A glutamate sits midway along the helical surface that this binder covers, placing a negative charge among leucines, a proline and other nonpolar side chains. It belongs to the target, a helix-turn-helix transcriptional regulator from Bacilli. The binder is an antibody Fv. All structures and outcomes here are computed, so they are plausible forecasts that no experiment has checked.

Target sequence: MAKICPRGFQPEDLEKPTPLLHLLYTQNILQGRWKLLILDFLAKGPQRFSQLQRHLGNLSQGSLTKQLKEMEADGLLQKEIYPQVPPRVDYQLTHKGRDLLPILELMVAYGQAHMPAVEDRENNQRP

Starting design: VH: QVQLKQSGPGLVQPGGSLSITCTVSGFSLDDYFMHWVRQSPGKGLEWLGVILVSGGAVYNTPFTSRLSINKDNSKSQVFFKMNSLQSNDTAIYYCARFPSRYSDSSAYWGQGTLVTVSA VL: DIQMTQSPVILSVSPGERVSFSCRASQSVFNLLHWYQQRTNGSPRLLIKYATTLQSGIPSRFSGSGSGTDFTLSINSVESEDIADYYCQQSVGYTSTFGAGTKLELK

This is the structural model for those sequences.
């Protein structure tokens, strides 16, 4: 409920299928610091937990676990367990998750067009 | 190795329907969107729509009421159906895979299917 | 709708000349712009992707430049095998549009 209901938004507005409702849905499944980065890395193929953790730098095991569980609950990714000894567990995007990739591509293109040059930066615009 | 092979009828009567099957090899429909484009002397290359990995589709606005794109990932097949054809729908119809940043960024096009709508 | 305008309609050049094809978008397409070659009776063939990246297997005489709304495809020394139609394509989001094309012919 809190994830979908921005400040000033009335409950009855959430029951109408409007463009704002669709935007809020997508915002909710992508919210936070890490989920877009996880999507970007998984777009390159299946990854183990340790690969994701290393890619995300200082993210703790508990924090990464929380992100992955939320994304799995939202239907964006799934575990793939390979029958071997020891078992191999990969995370990969679902079909629903892969449908987001054009949005990520456009976000990259926007950043390429608008990110200031390092020599001229007054503030870092990195996510 | 990547191939897009098209089938479907070449002659349609006015008001009739068009069905084309695009069979892909060398990649999986679990990983790539598939687009449809037509080409005519009067309008050049015209984008018609796309089918997403999930099976959802996005259509170019003029075609939303008469175009349906579906697929069967297990058969590596994409199905294009358009209804209510008129003479100005005469064109070469292509299935295509467009460049993508997150996978093989090459583009591939089917051989085209010439569709003639008799006057 | 993002409209793609190509100019000129026809380019007539002699072998060995440098030629440039222009493509303009009605609004920014960032670098999400691709160039195709189509020979008579052929399907479109990707030349340049993402405005400037040469596709594998395409001769280095082809190059692309531009971003935002104004884009250029160049051939630095035209060869007879380059006789074809040339199209630009924008791929913003889930949809796409193509320019009307430029025909390259030899004098």
């Amino acid at each position: 409920m809190a994830k979908i209901c921005p400040r000033g938004f009335q409950p009855e507005d959430l029951e109408k299928p409007t463009p704002l409702l669709h935007l809020l849905y997508t915002q909710n499944i992508l919210q936070g610091r890490w989920k877009l980065l996880i999507l970007d890395f998984l777009a390159k193929g299946p990854q183990r937990f340790s690969q994701l953790q290393r890619h995300l730098g200082n993210l703790s095991q508990g924090s990464l676990t929380k992100q992955l569980k939320e994304m799995e609950a939202d239907g964006l990714l799934q575990k793939e367990i390979y029958p071997q000894v020891p078992p191999r567990v990969d995370y990969q995007l679902t079909h629903k998750g892969r449908d987001l990739l054009p949005i990520l591509e456009l976000m990259v293109a926007y950043g390429q067009a608008h990110m200031p040059a390092v020599e001229d930066r007054e503030n870092n615009q990195r996510p | 190795q990547v191939q897009l092979k098209q089938s479907g009828p070449g002659l349609v009567q006015p008001g009739g329907s068009l069905s084309i099957t695009c069979t892909v090899s060398g990649f999986s429909l679990d990983d790539y969107f598939m687009h449809w484009v037509r080409q005519s002397p009067g309008k050049g290359l015209e984008w018609l729509g796309v089918i997403l990995v999930s099976g959802g589709a996005v259509y170019n606005t003029p075609f939303t009421s008469r175009l349906s794109i579906n697929k069967d990932n297990s058969k590596s097949q994409v199905f294009f159906k358009m209804n209510s054809l008129q003479s100005n729908d005469t064109a070469i119809y292509y299935c295509a895979r467009f460049p993508s940043r997150y996978s093989d960024s090459s583009a591939y096009w089917g051989q085209g299917t010439l569709v003639t709508v008799s006057a | 709708d993002i409209q793609m305008t190509q100019s000129p309609v026809i380019l007539s050049v002699s072998p060995g000349e440098r030629v440039s094809f222009s493509c303009r978008a009605s609004q920014s397409v960032f670098n999400l712009l691709h160039w195709y070659q189509q020979r008579t009776n052929g399907s479109p063939r990707l030349l340049i992707k993402y405005a400037t990246t040469l596709q594998s297997g395409i001769p280095s005489r082809f190059s692309g430049s531009g971003s935002g709304t104004d884009f250029t495809l160049s051939i630095n020394s035209v060869e007879s095998e380059d006789i074809a139609d040339y199209y630009c394509q924008q791929s913003v989001g889930y949809t796409s549009t193509f320019g009307a094309g430029t025909k390259l012919e030899l004098k």

Binder residues carry HC for the heavy chain or LC for the light chain, numbered sequentially along each. Residues without a prefix belong to the target, whose central glutamate is Glu105. Each round modifies the running best, initially the starting design.

In round 1, HC p.Val53Tyr is a predicted regression from the running best. The valine, in CDR-H2, rests against His95 and Arg98 while its backbone hydrogen-bonds to Asp99. With tyrosine, the model finds no reliable placement for the binder. A large, rigid ring may fit poorly here, and the valine stays.

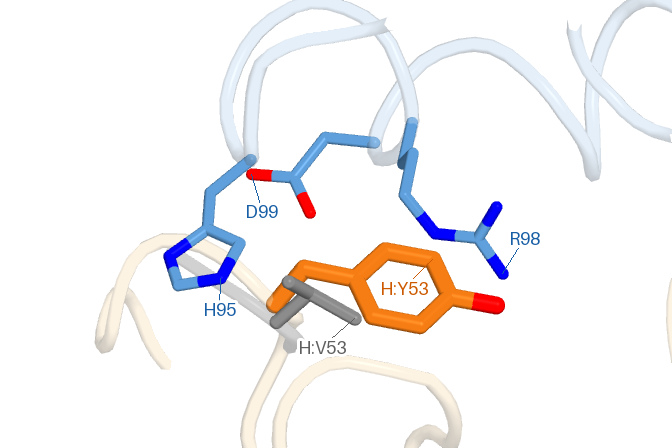
HC p.Val53Tyr near His95, Arg98 and Asp99, with the old side chain gray, the new one orange and target residues blue. These views use one predicted model apiece and draw its polar contacts as dashes; the text follows the consensus of the predictions, so the two can differ.

In round 2, HC p.Leu52Asp, compared with the running best, is predicted to reduce affinity greatly. This CDR-H2 leucine lies against Asp99, and the variant's binding position is uncertain. Aspartate would bring one negative charge up to another, so repulsion is a reasonable inference. The change is dropped.

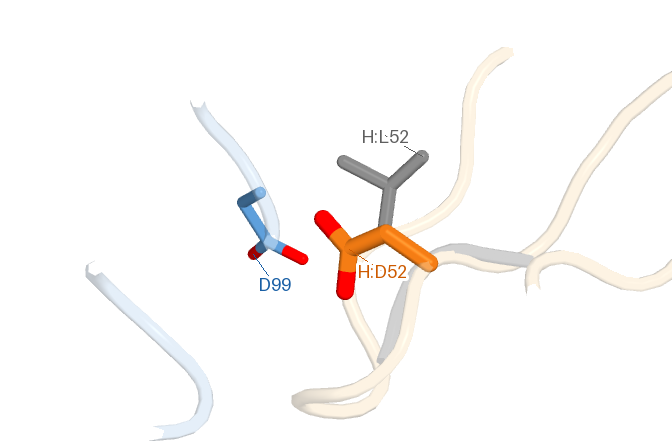
HC p.Leu52Asp beside Asp99, with the variant superimposed on the earlier design's pose.

In round 3, LC p.Phe30Leu with LC p.Tyr94Asp appears detrimental to predicted binding. LC Phe30, in CDR-L1, spans Leu106, Ala109, Tyr110 and Ala113. LC Tyr94, in CDR-L3, covers Pro102 and Ile103 and hydrogen-bonds to the Asp99 backbone. No dependable pose emerges. Removing these rings probably sacrifices nonpolar coverage, but we cannot apportion the blame. Neither change is kept.

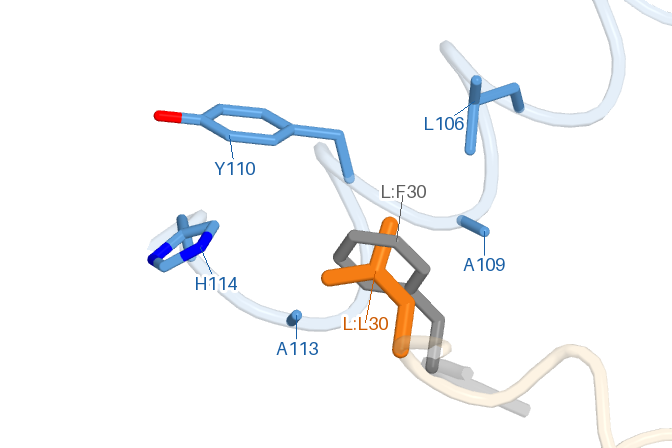
LC p.Phe30Leu with Leu106, Ala109, Tyr110, Ala113 and His114.

In round 4, HC p.Phe33His is a step back in the model. The CDR-H1 phenylalanine presses on Asp99 and Pro102, whereas histidine leaves the complex without a trustworthy arrangement. Its more polar ring may be a poorer partner for proline. Phenylalanine remains.

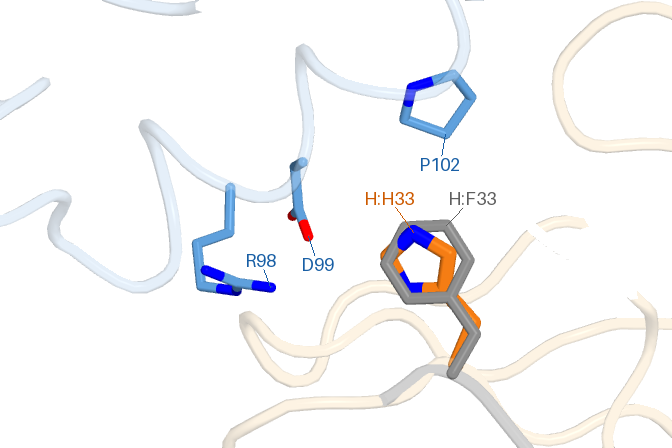
HC p.Phe33His near Arg98, Asp99 and Pro102.

In round 5, HC p.Arg101Ile with LC p.Ser91Arg is predicted to enhance affinity. The CDR-H3 arginine lies against Glu105 without forming a salt bridge. Isoleucine keeps that contact, reaches Val108 and hydrogen-bonds to Glu105 through its backbone. In CDR-L3, the serine has no lasting contact, and its arginine replacement only grazes Glu105. Better nonpolar fit and a relocated positive charge could each contribute. Both changes carry forward.

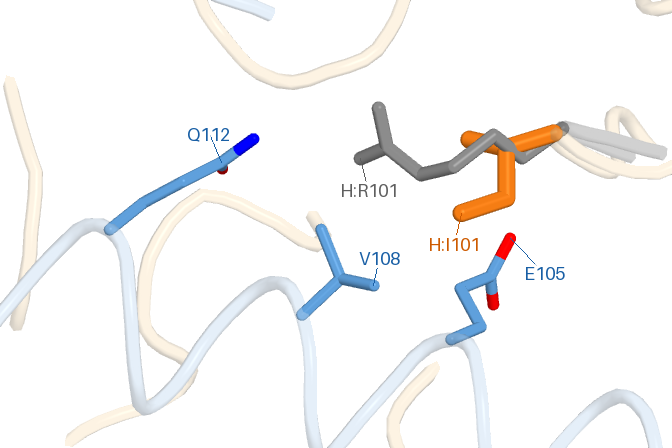
HC p.Arg101Ile with Glu105, Val108 and Gln112.

In round 6, HC p.Phe33Tyr appears harmful to modelled binding. Tyrosine retains the contacts with Asp99 and Pro102 and adds hydrogen bonds to Asp99 and the Arg98 backbone, so the contacts alone do not explain the loss. Burying a polar group means stripping away its water, a cost that new bonds may not repay. That reading also fits the histidine result. Phenylalanine stays.

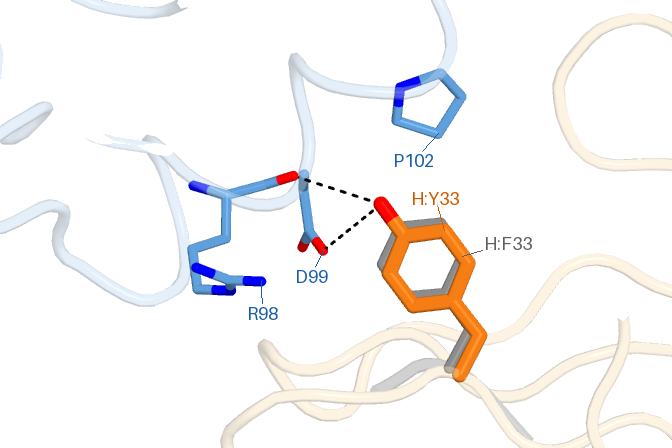
HC p.Phe33Tyr beside Arg98, Asp99 and Pro102.

In round 7, LC p.Asn31Ser with LC p.Thr53Ala makes essentially no predicted difference. Serine loses the CDR-L1 asparagine's hydrogen bond to Gln112, while LC position 53, in CDR-L2, has no persistent contact either way. The Gln112 bond therefore seems dispensable. The running best is unchanged.

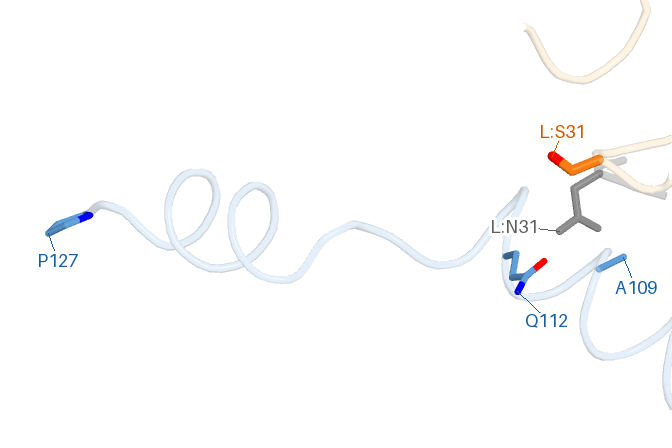
LC p.Asn31Ser with Ala109, Gln112 and Pro127.

In round 8, HC p.Ser100Phe is expected to strengthen binding over the running best. The CDR-H3 serine merely brushes Glu105, but phenylalanine settles against Leu101, Pro102 and Glu105. LC Arg91 also now forms a salt bridge with Glu105. This change stands alone, so it earns the credit, probably by covering nonpolar surface and helping a neighboring charge pair form. It is kept.

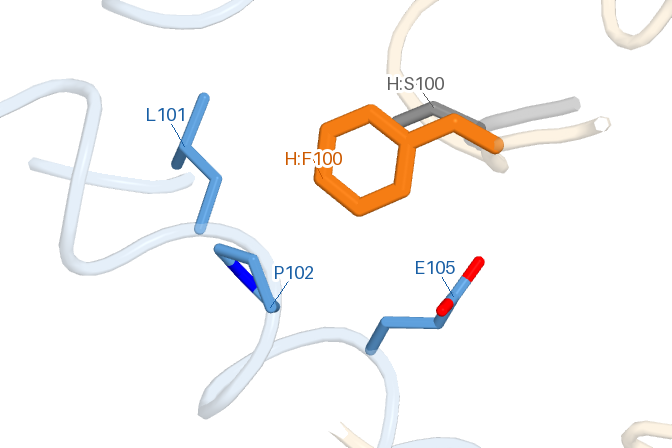
HC p.Ser100Phe with Leu101, Pro102 and Glu105.

In round 9, HC p.Leu52Met with HC p.Tyr102Thr appears severely detrimental to predicted binding. Methionine preserves the leucine's contact with Asp99. The CDR-H3 tyrosine hydrogen-bonds to Asp40 and nestles against Asp40, Ala43, Leu101 and Leu104, whereas threonine only skims Ala43, Lys44 and Arg98. HC Ile101 trades its Glu105 backbone bond and Val108 contact for Leu101 and Leu104, and HC Ser103 meets Lys44. The loop seems to rearrange around the missing ring, though methionine may contribute to the loss. Both changes are discarded.

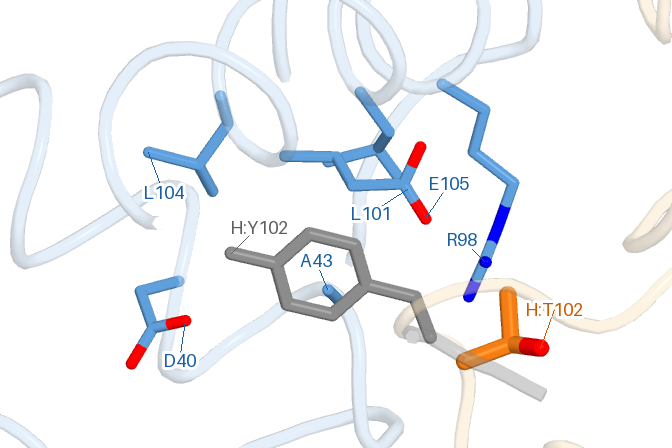
HC p.Tyr102Thr with Asp40, Ala43, Arg98, Leu101, Leu104 and Glu105.

In round 10, HC p.Phe100Leu with LC p.Tyr50Ala is a large predicted regression. The pair removes the ring over Leu101, Pro102 and Glu105, along with the CDR-L2 tyrosine's hydrogen bond to Glu105. The model cannot place this variant with confidence. Weakening the hold on the glutamate from both chains is a plausible cause, and both aromatics are retained.

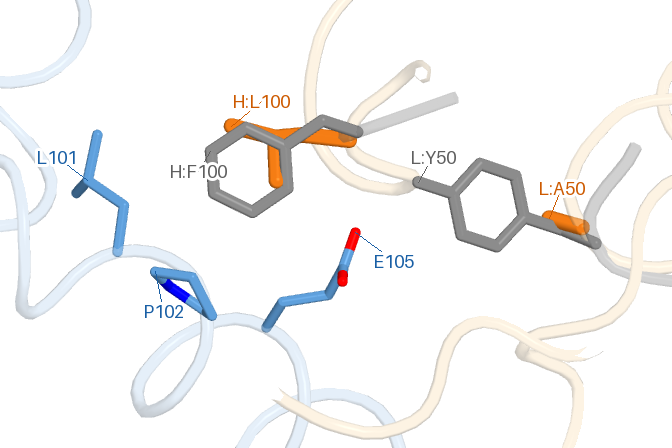
HC p.Phe100Leu and LC p.Tyr50Ala around Leu101, Pro102 and Glu105.

In round 11, HC p.Tyr102Gln with LC p.Phe30Met is predicted to lower affinity sharply. Glutamine reaches Ala43 and Leu101 but loses Asp40 and Leu104. Methionine keeps Ala109 and Tyr110 but loses Leu106 and Ala113. LC Val92 also parts from Leu106, and LC Tyr94 from Ile103. Flexible side chains seem poor substitutes for these broad rings, although their separate effects are unknown. Neither is adopted.

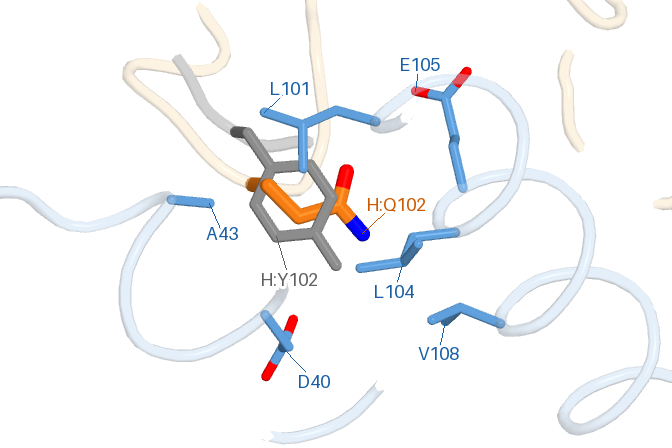
HC p.Tyr102Gln with Asp40, Ala43, Leu101, Leu104, Glu105 and Val108.

In round 12, LC p.Phe30Pro with LC p.Val92Tyr appears unfavorable to computed binding. Proline scarcely reaches Leu106 and Ala109, and in CDR-L3 tyrosine makes only glancing contact with Leu106, where valine sits snugly. The hydrogen bonds from LC Asn31 to Gln112 and LC Tyr50 to Glu105 disappear, suggesting that the light chain seats differently. The pair is dropped.

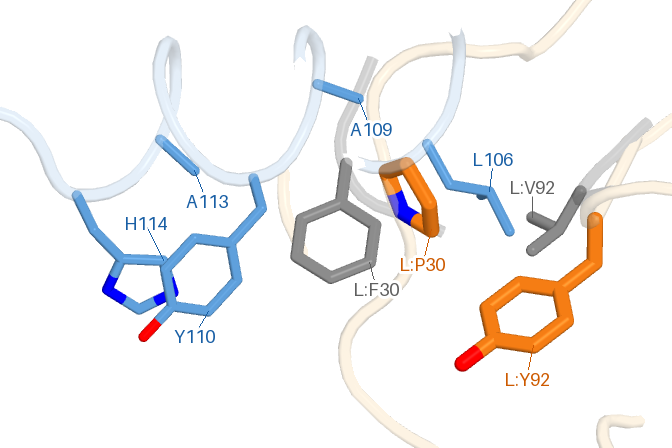
LC p.Phe30Pro and LC p.Val92Tyr near Leu106, Ala109, Tyr110, Ala113 and His114.

In round 13, HC p.Asp30Tyr with HC p.Ser54Arg falls behind the running best in the prediction. In CDR-H1, tyrosine still touches His95 but lacks the aspartate's hydrogen bond to it. In CDR-H2, arginine keeps the His95 contact and the backbone bond to Asp99, but loses the serine's side-chain bond and brings positive charge against Lys96. Lost bonds and repulsion could both matter. Neither change survives.

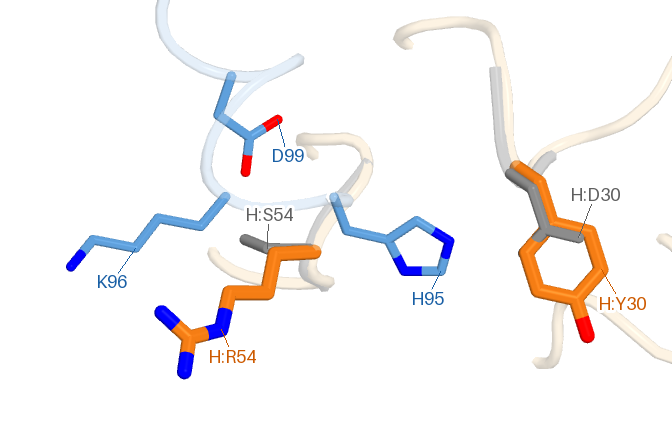
HC p.Ser54Arg and HC p.Asp30Tyr with His95, Lys96 and Asp99.

In round 14, HC p.Asp31Ile with HC p.Val53Leu is predicted to enhance affinity. In CDR-H1, isoleucine replaces a salt bridge to Arg98 with packing against it. Leucine keeps the valine's contacts and adds a backbone hydrogen bond to His95, while HC Leu52 loses touch with Asp99. Arginine's hydrocarbon stem can accept nonpolar neighbors, and leucine may adapt where tyrosine cannot, but neither change is tested alone. Both are kept.

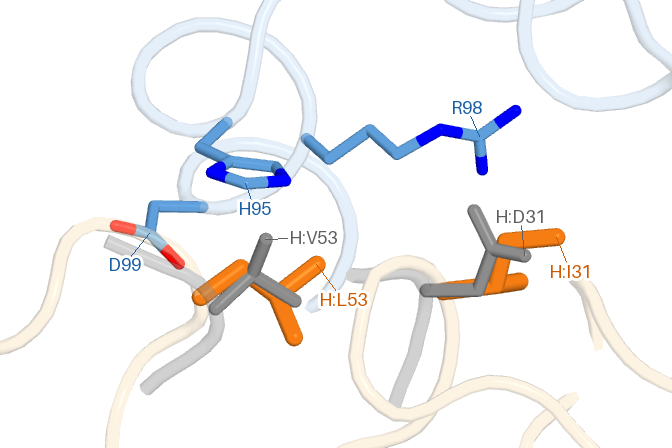
HC p.Val53Leu and HC p.Asp31Ile with His95, Arg98 and Asp99.

The overall best combines HC p.Asp31Ile, HC p.Val53Leu, HC p.Ser100Phe, HC p.Arg101Ile and LC p.Ser91Arg. It is predicted to bind far better than the starting design, with moderate confidence in the modelled interface.

Final design: VH: QVQLKQSGPGLVQPGGSLSITCTVSGFSLDIYFMHWVRQSPGKGLEWLGVILLSGGAVYNTPFTSRLSINKDNSKSQVFFKMNSLQSNDTAIYYCARFPFIYSDSSAYWGQGTLVTVSA VL: DIQMTQSPVILSVSPGERVSFSCRASQSVFNLLHWYQQRTNGSPRLLIKYATTLQSGIPSRFSGSGSGTDFTLSINSVESEDIADYYCQQRVGYTSTFGAGTKLELK

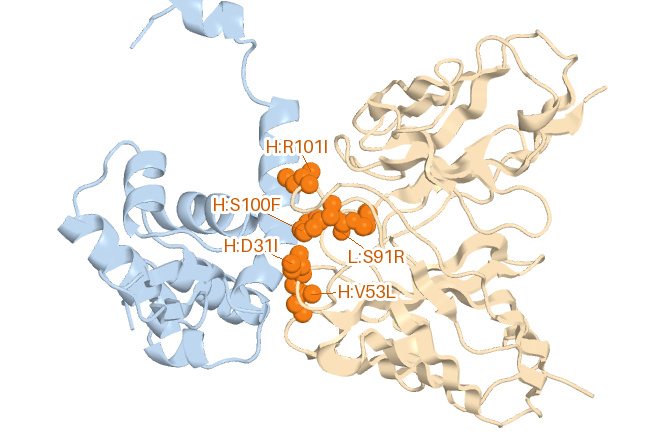
The whole final complex, with the target pale blue, the binder pale orange and side chains that differ from the start as orange spheres.

For this target, the predictions favor surrounding Glu105 with both packing and polar partners: phenylalanine at HC 100, isoleucine at HC 101, tyrosine at LC 50 and arginine at LC 91. They favor aromatic rings along the helical surface, with HC Tyr102 reaching Asp40 and the nearby leucines, HC Phe33 and LC Tyr94 on Pro102, and LC Phe30 across Leu106, Ala109 and Tyr110. Around His95, Arg98 and Asp99, they favor aliphatic side chains at HC 31 and HC 53, flanked by small hydrogen-bonding ones at HC 30 and HC 54. They discourage shrinking the aromatics, adding polarity at HC 33, placing tyrosine at HC 53, and bringing like charges up to Asp99 or Lys96.